Biochemist: The target is 50S ribosomal protein L9 from a Sporichthyaceae bacterium.

Target sequence: MALEASPVKLNVKAGEAGRLFGSVTEKDVALAVRQAGGPDVDRRRIALADHIKTVGTYKVKVTLHPKVIATINLEVAKA

Starting nanobody, numbered sequentially like the target: QVQLVESGGGSVQAGGSLRLSCAASGTGVSIKAVGWFRQAPGKEREGVAALYIAFNAPYYADSVKGRFTVSLDNAKNTVYLQMNSLKPEDTALYYCAAATRSVNNLLNPSKYDYWGQGTQVTVSA

Co-folded model of the target and the binder:
């Protein structure tokens, strides 16, 4: 067993060359944060400059609490 | 089952430092948060500092902010509490605790499923 800080994973439907059929939005990130053991996060507290349209790893700033801002490693992978 | 073993407690003069360790072991569960709590005689248990494990993101009680630091050592499966600028008011039995479910308030002891036996910290004037 490990106490491990780890990427927040999102498995999505993607096609050729890793392009998503849709995009990853702030709502999707908030749900993934909760599933990783974090708090319920208001979508407005998630800083996505552009919605994500390809698989890959992204750094996303999330306000977990008014005084706690974390930069999470978001791993978007083909399901 | 998760087992938590605290160490590093002791006696120190005001202004001194101590580092507490919380070594975790066990199987079959994912730990979402680790928190440090303390209880002084005649007082209720209070949250001191805690960490969301997945994000390595700490949160502190106002009374210790700037003096205490919580950190994670993945290789040793251990969470530390570095306590600097200690005051007599910090005297207490210190516990580490682990939550296996998501936690909105990291300093709420009712959200923690597993507890260590505690380590005494005594700060003399």

Structural biologist: The structures and binding effects are computed rather than measured, so they may be mistaken.

Biochemist: Relative to the starting design, does A54N bind more tightly or more loosely?

Structural biologist: More tightly, by prediction. In the binder's CDR2, A54 rests against target A36 and makes a backbone hydrogen bond with target S6. Asparagine lies against target A5 and S6 and hydrogen-bonds to the backbones of S6 and A36. Its short amide probably suits these exposed backbone groups, although binder I53 and N74 lose touch with target E4. This candidate becomes the reference for further swaps.

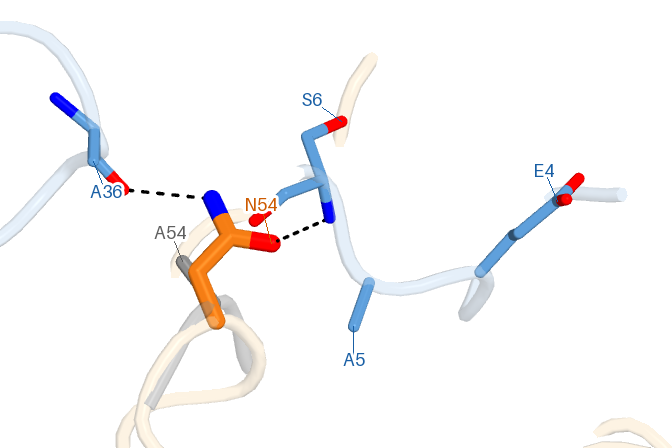
A54N, with the old side chain gray, the new one orange, and target E4, A5, S6 and A36 blue. The close-ups each come from a single predicted structure, whose polar contacts are dashed; the text follows the consensus of the predictions, so the two can differ.

Biochemist: Briefly, what does N56G+S102T+N108P do to binding?

Structural biologist: It greatly impairs predicted binding. In CDR3, S102 touches target R34 and G37 and bonds to the R34 backbone, while binder N56 and N108 have no steady partners. The candidate cannot be placed reliably on the target, so I cannot separate crowding at 102 from altered loop shape.

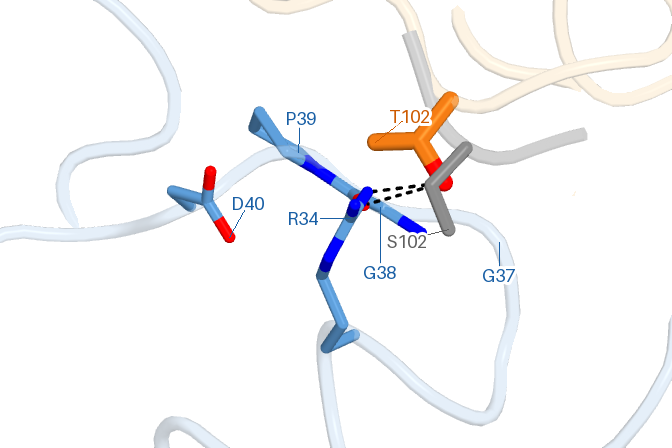
S102T beside target R34, G37, G38, P39 and D40.

Biochemist: Could Y52Q+F55G+S102Q boost affinity?

Structural biologist: No, it is expected to reduce it sharply, and no dependable complex emerges. Binder F55 sits in a hydrophobic patch formed by target V8, V33, A36, G38, L64 and I72, while binder Y52 covers target G38 and P39. Removing both rings plausibly sacrifices much nonpolar contact, though S102Q may also contribute.

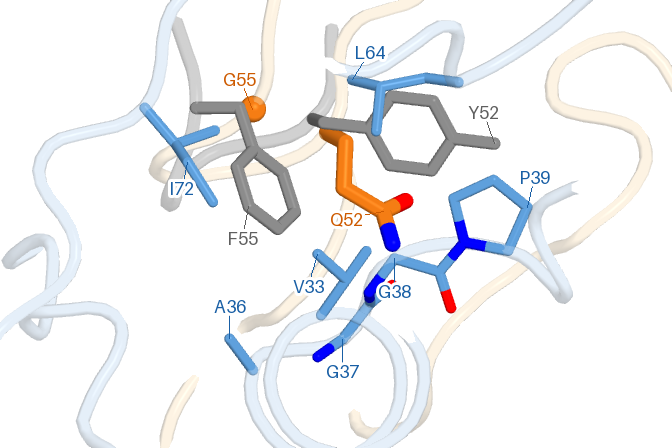
F55G and Y52Q laid onto the earlier pose, near target V33, G38, P39, L64 and I72.

Biochemist: Is N54Q tighter or looser than the reference?

Structural biologist: Far looser in the predictions, with no convincing bound arrangement. Glutamine keeps the amide but adds a methylene. My inference is that the bonds to the backbones of target S6 and A36 require asparagine's shorter reach, and that the longer chain fits poorly.

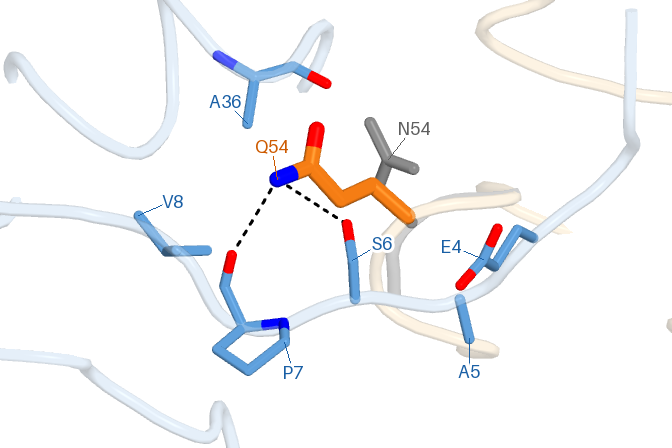
N54Q beside target A5, S6, P7 and A36.

Biochemist: In brief, how does Y52R+F55V+P58I affect binding?

Structural biologist: Computed binding suffers badly, and the binder's placement becomes uncertain. Valine probably fills less of the hydrophobic patch than binder F55, and arginine brings a charge toward target G38 and P39. Binder P58 only grazes target V68 but might shape CDR2. No single swap can take the blame.

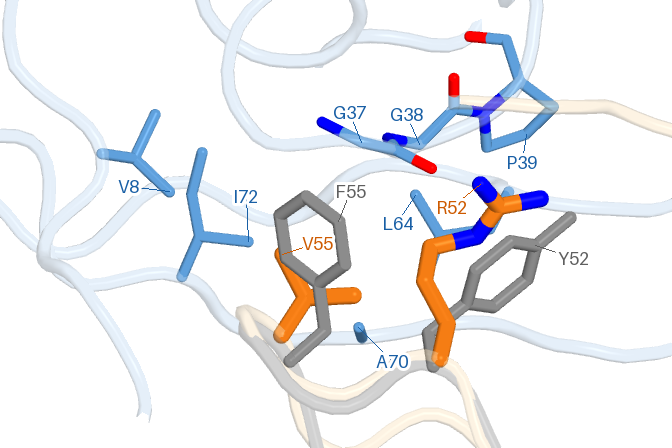
F55V and Y52R laid onto the earlier pose, near target V8, G38, P39, L64 and I72.

Biochemist: Might Y52P+I53V+S102D strengthen binding?

Structural biologist: No, it is predicted to weaken it greatly. In the reference, binder Y52 meets target G38 and P39, I53 meets target L3, and S102 meets target R34 and G37. Proline removes an aromatic ring and could distort CDR2, but without a trustworthy complex that remains a guess.

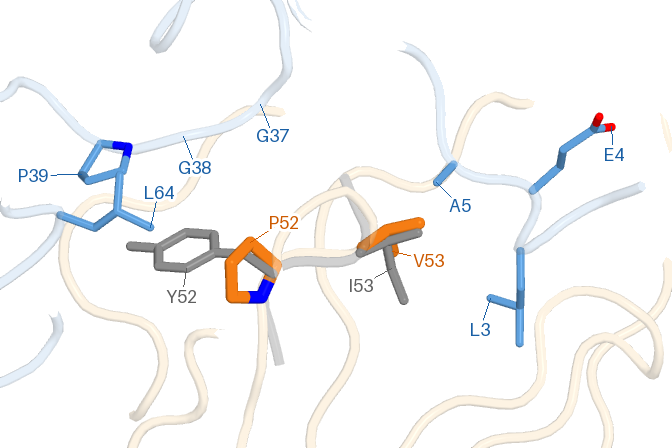
I53V and Y52P laid onto the earlier pose, near target L3, G38, P39 and L64.

Biochemist: Does F55M give a tighter or a looser binder?

Structural biologist: A much looser one, as modelled, with no settled position on the target. Here the change at 55 stands alone. Methionine is hydrophobic too, so the patch around target V8, V33, L64 and I72 seems to need the flat, rigid shape of phenylalanine as well.

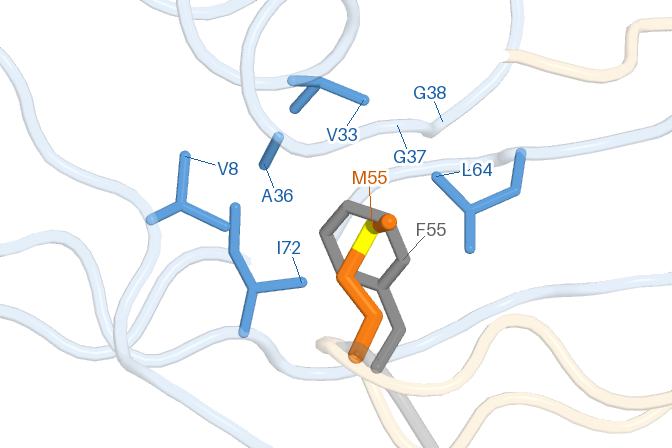
F55M among target V8, V33, A36, L64 and I72.

Biochemist: Briefly, I53V alone and binding?

Structural biologist: Essentially no predicted effect. Valine still contacts target L3, so a slightly smaller branched side chain appears sufficient. Binder N74 gains a bond to the L3 backbone, while binder F55 loses target A36 and binder D62 loses its salt bridge to target K67. The reference keeps I53.

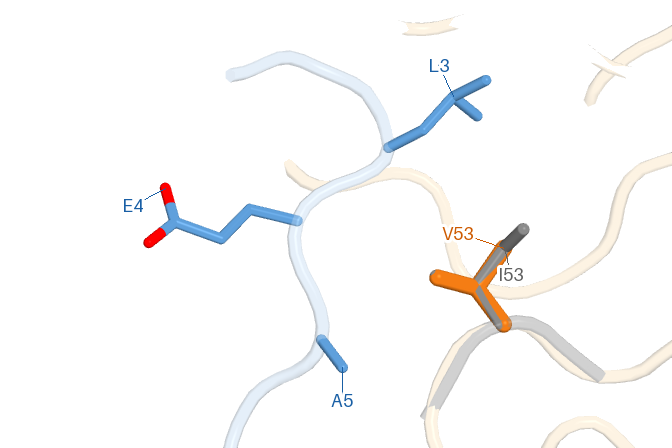
I53V beside target L3, E4 and A5.

Biochemist: Could S30R+S102G+L106P raise affinity?

Structural biologist: Yes, it is expected to. In CDR1, S30 has no steady partner, whereas arginine reaches the backbone of target E4. Binder G102 gives up serine's packing but bonds to target R34 through its own backbone, and binder P106 brushes target H65, where leucine has no lasting contact.

Binder I31 also gains a backbone bond with target A2, and binder Y52 a hydrogen bond to H65, though the salt bridge to target K67 goes. The credit cannot be divided, and all three swaps join A54N in the reference.

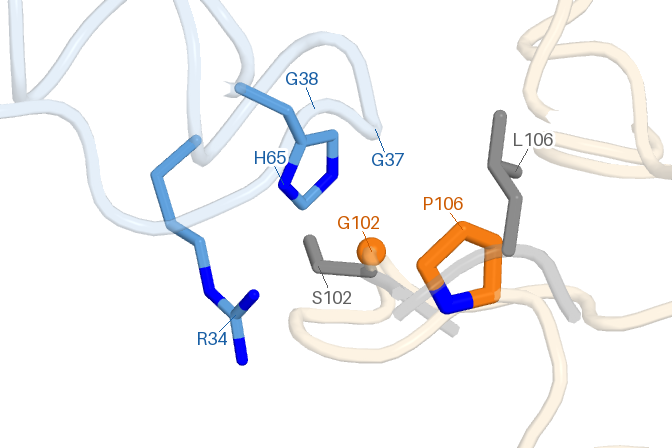
S102G and L106P with target R34, G37, G38 and H65.

Biochemist: Against that reference, is N104Y tighter or looser?

Structural biologist: Far looser, the predictions say. In CDR3, N104 lies against target P39 and D40 and hydrogen-bonds with target R34, D40 and H65. Tyrosine merely leans on H65, and binder Y52 loses its bond to that residue. The bulky ring apparently cannot reproduce the small amide's polar network.

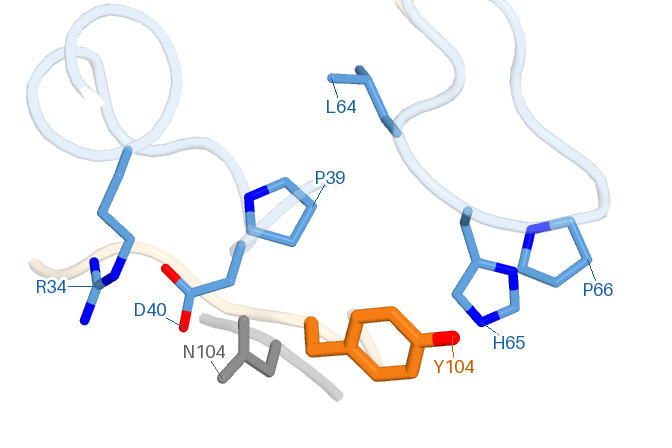
N104Y near target R34, P39, D40 and H65.

Biochemist: In short, what does G26A+Y52F+F55W do?

Structural biologist: It severely impairs modelled binding. Binder A26 contacts target A2 more fully than glycine does, but F52 lacks tyrosine's hydroxyl and loses the bond to target H65. W55 touches the same target residues as F55, perhaps with a poorer fit. Bonds around target A2 and L3 also rearrange, so the cause is unresolved.

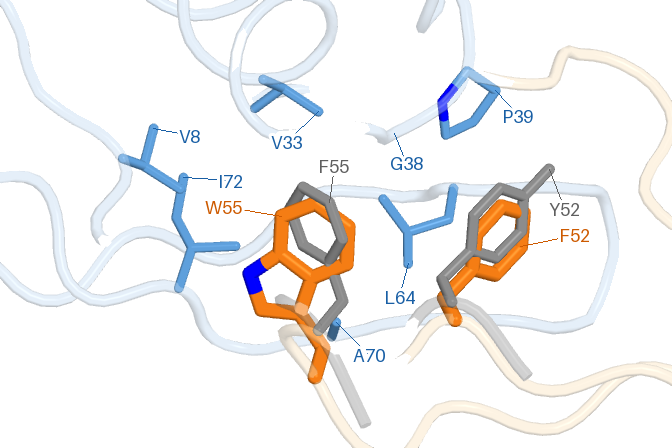
F55W and Y52F among target V8, V33, P39, L64, A70 and I72.

Biochemist: Could I53F improve the grip?

Structural biologist: No, predicted binding weakens. Both side chains rest on target L3, so the contacts do not explain the loss. Since valine is tolerated, the position may prefer a compact aliphatic group to a ring.

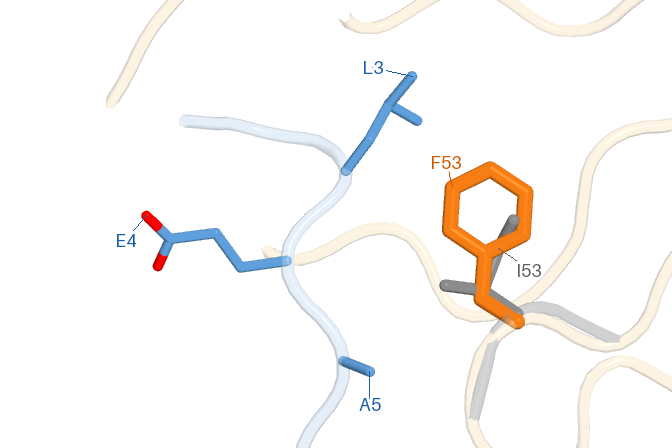
I53F beside target L3, E4 and A5.

Biochemist: Does I31F tighten or loosen binding?

Structural biologist: It is predicted to tighten it. In CDR1, phenylalanine keeps isoleucine's backbone bond and packing with target A2 but leaves target L3. Binder V34 now meets L3, and binder I53 adds target A5, while binder G102 loses its bond to target R34. The target's N-terminal stretch may therefore settle more snugly. F31 enters the reference.

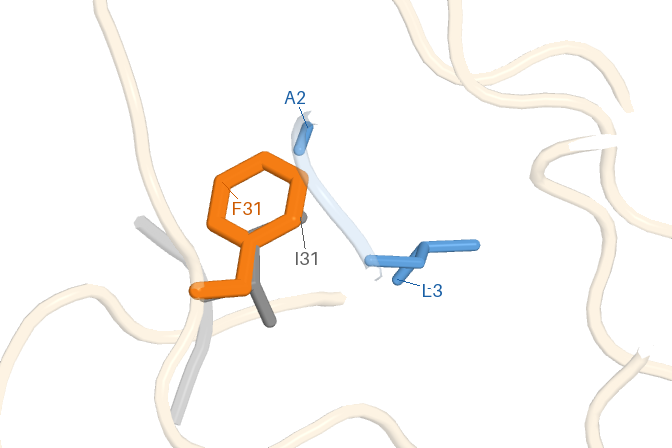
I31F beside target A2 and L3.

Biochemist: Briefly, R30Y and binding?

Structural biologist: It lowers computed affinity. In the current reference, binder R30 forms a salt bridge with target E4 and a hydrogen bond with target S6. Tyrosine trades these for contact with target M1, and binder P106 sits more firmly on target H65. That packing probably cannot replace the charge pairing.

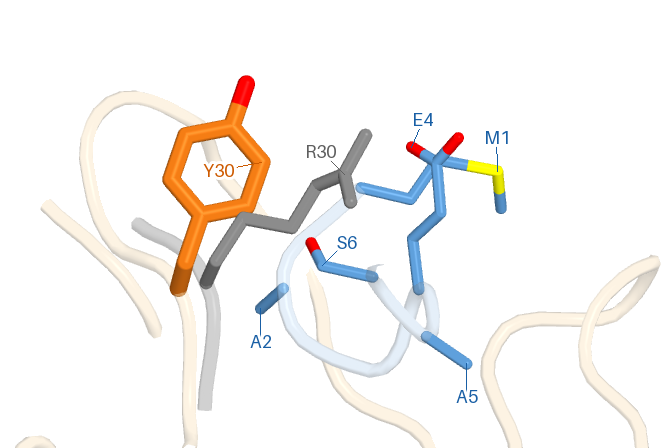
R30Y near target M1, E4 and S6.

Biochemist: Might R30G+F55N+N104D boost binding?

Structural biologist: No, a large drop is predicted, with no reliable binding geometry. Glycine cannot form the salt bridge to target E4, asparagine offers a polar group to the hydrophobic patch, and aspartate would put a negative charge beside target D40. Any of these could contribute.

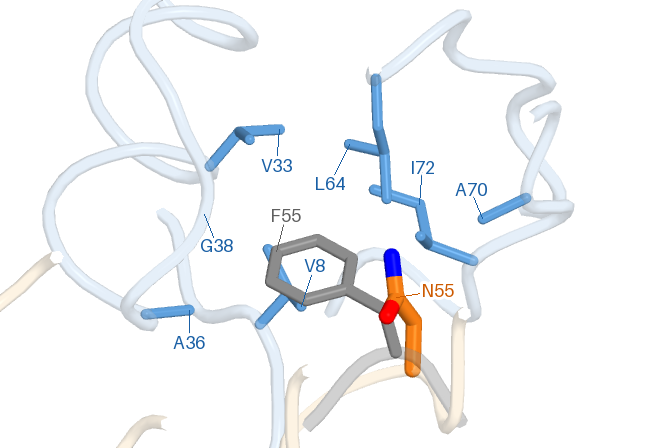
F55N laid onto the earlier pose, among target V8, V33, L64, A70 and I72.

Biochemist: Is Y52M a tighter or a looser binder than the reference?

Structural biologist: Looser, as modelled. Methionine still covers target G38 and P39 but loses tyrosine's contacts with target L64 and H65, including the hydrogen bond. Binder N104 also loses part of its hold on target D40. A new backbone bond between binder V103 and target G37 apparently does not compensate.

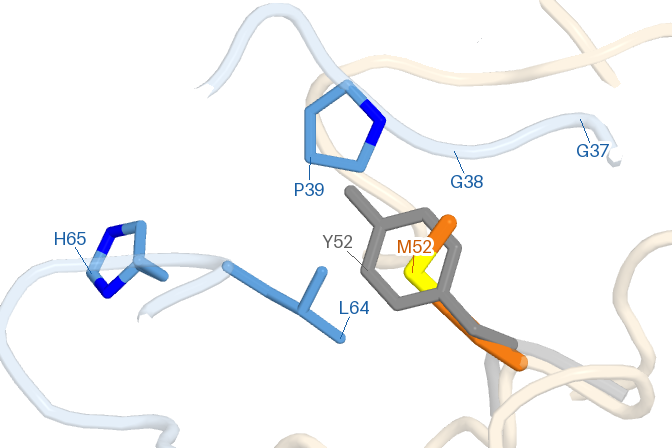
Y52M beside target G37, G38, P39, L64 and H65.

Biochemist: Which design comes out best overall?

Structural biologist: The one carrying S30R+I31F+A54N+S102G+L106P. It is predicted to bind far better than the start, with moderate confidence in the modelled interface.

Its sequence: QVQLVESGGGSVQAGGSLRLSCAASGTGVRFKAVGWFRQAPGKEREGVAALYINFNAPYYADSVKGRFTVSLDNAKNTVYLQMNSLKPEDTALYYCAAATRGVNNPLNPSKYDYWGQGTQVTVSA

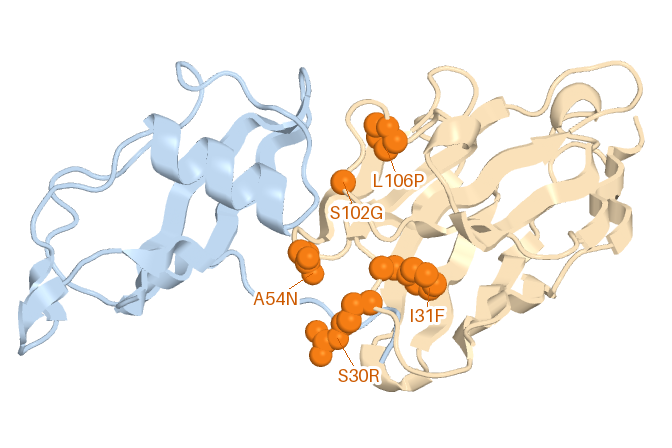
The whole final complex, with the target pale blue, the binder pale orange and the side chains that differ from the start as orange spheres.

Biochemist: What does this target want from a binder?

Structural biologist: In CDR2, the predictions favor phenylalanine at 55 for the target's hydrophobic patch, a short amide at 54 for the backbones of target S6 and A36, and tyrosine at 52 to cover target P39 while bonding to H65. On either side, they favor asparagine at 104 against target D40 and a positive arginine at 30 against target E4. The target's N-terminal stretch is best served by phenylalanine at binder position 31 and a compact aliphatic residue at 53.

They disfavor lengthening 54, putting rings at 30, 53 or 104, and substituting methionine for the aromatics at 52 or 55. Every candidate that replaces F55 fares far worse in predicted binding, although only F55M isolates that position.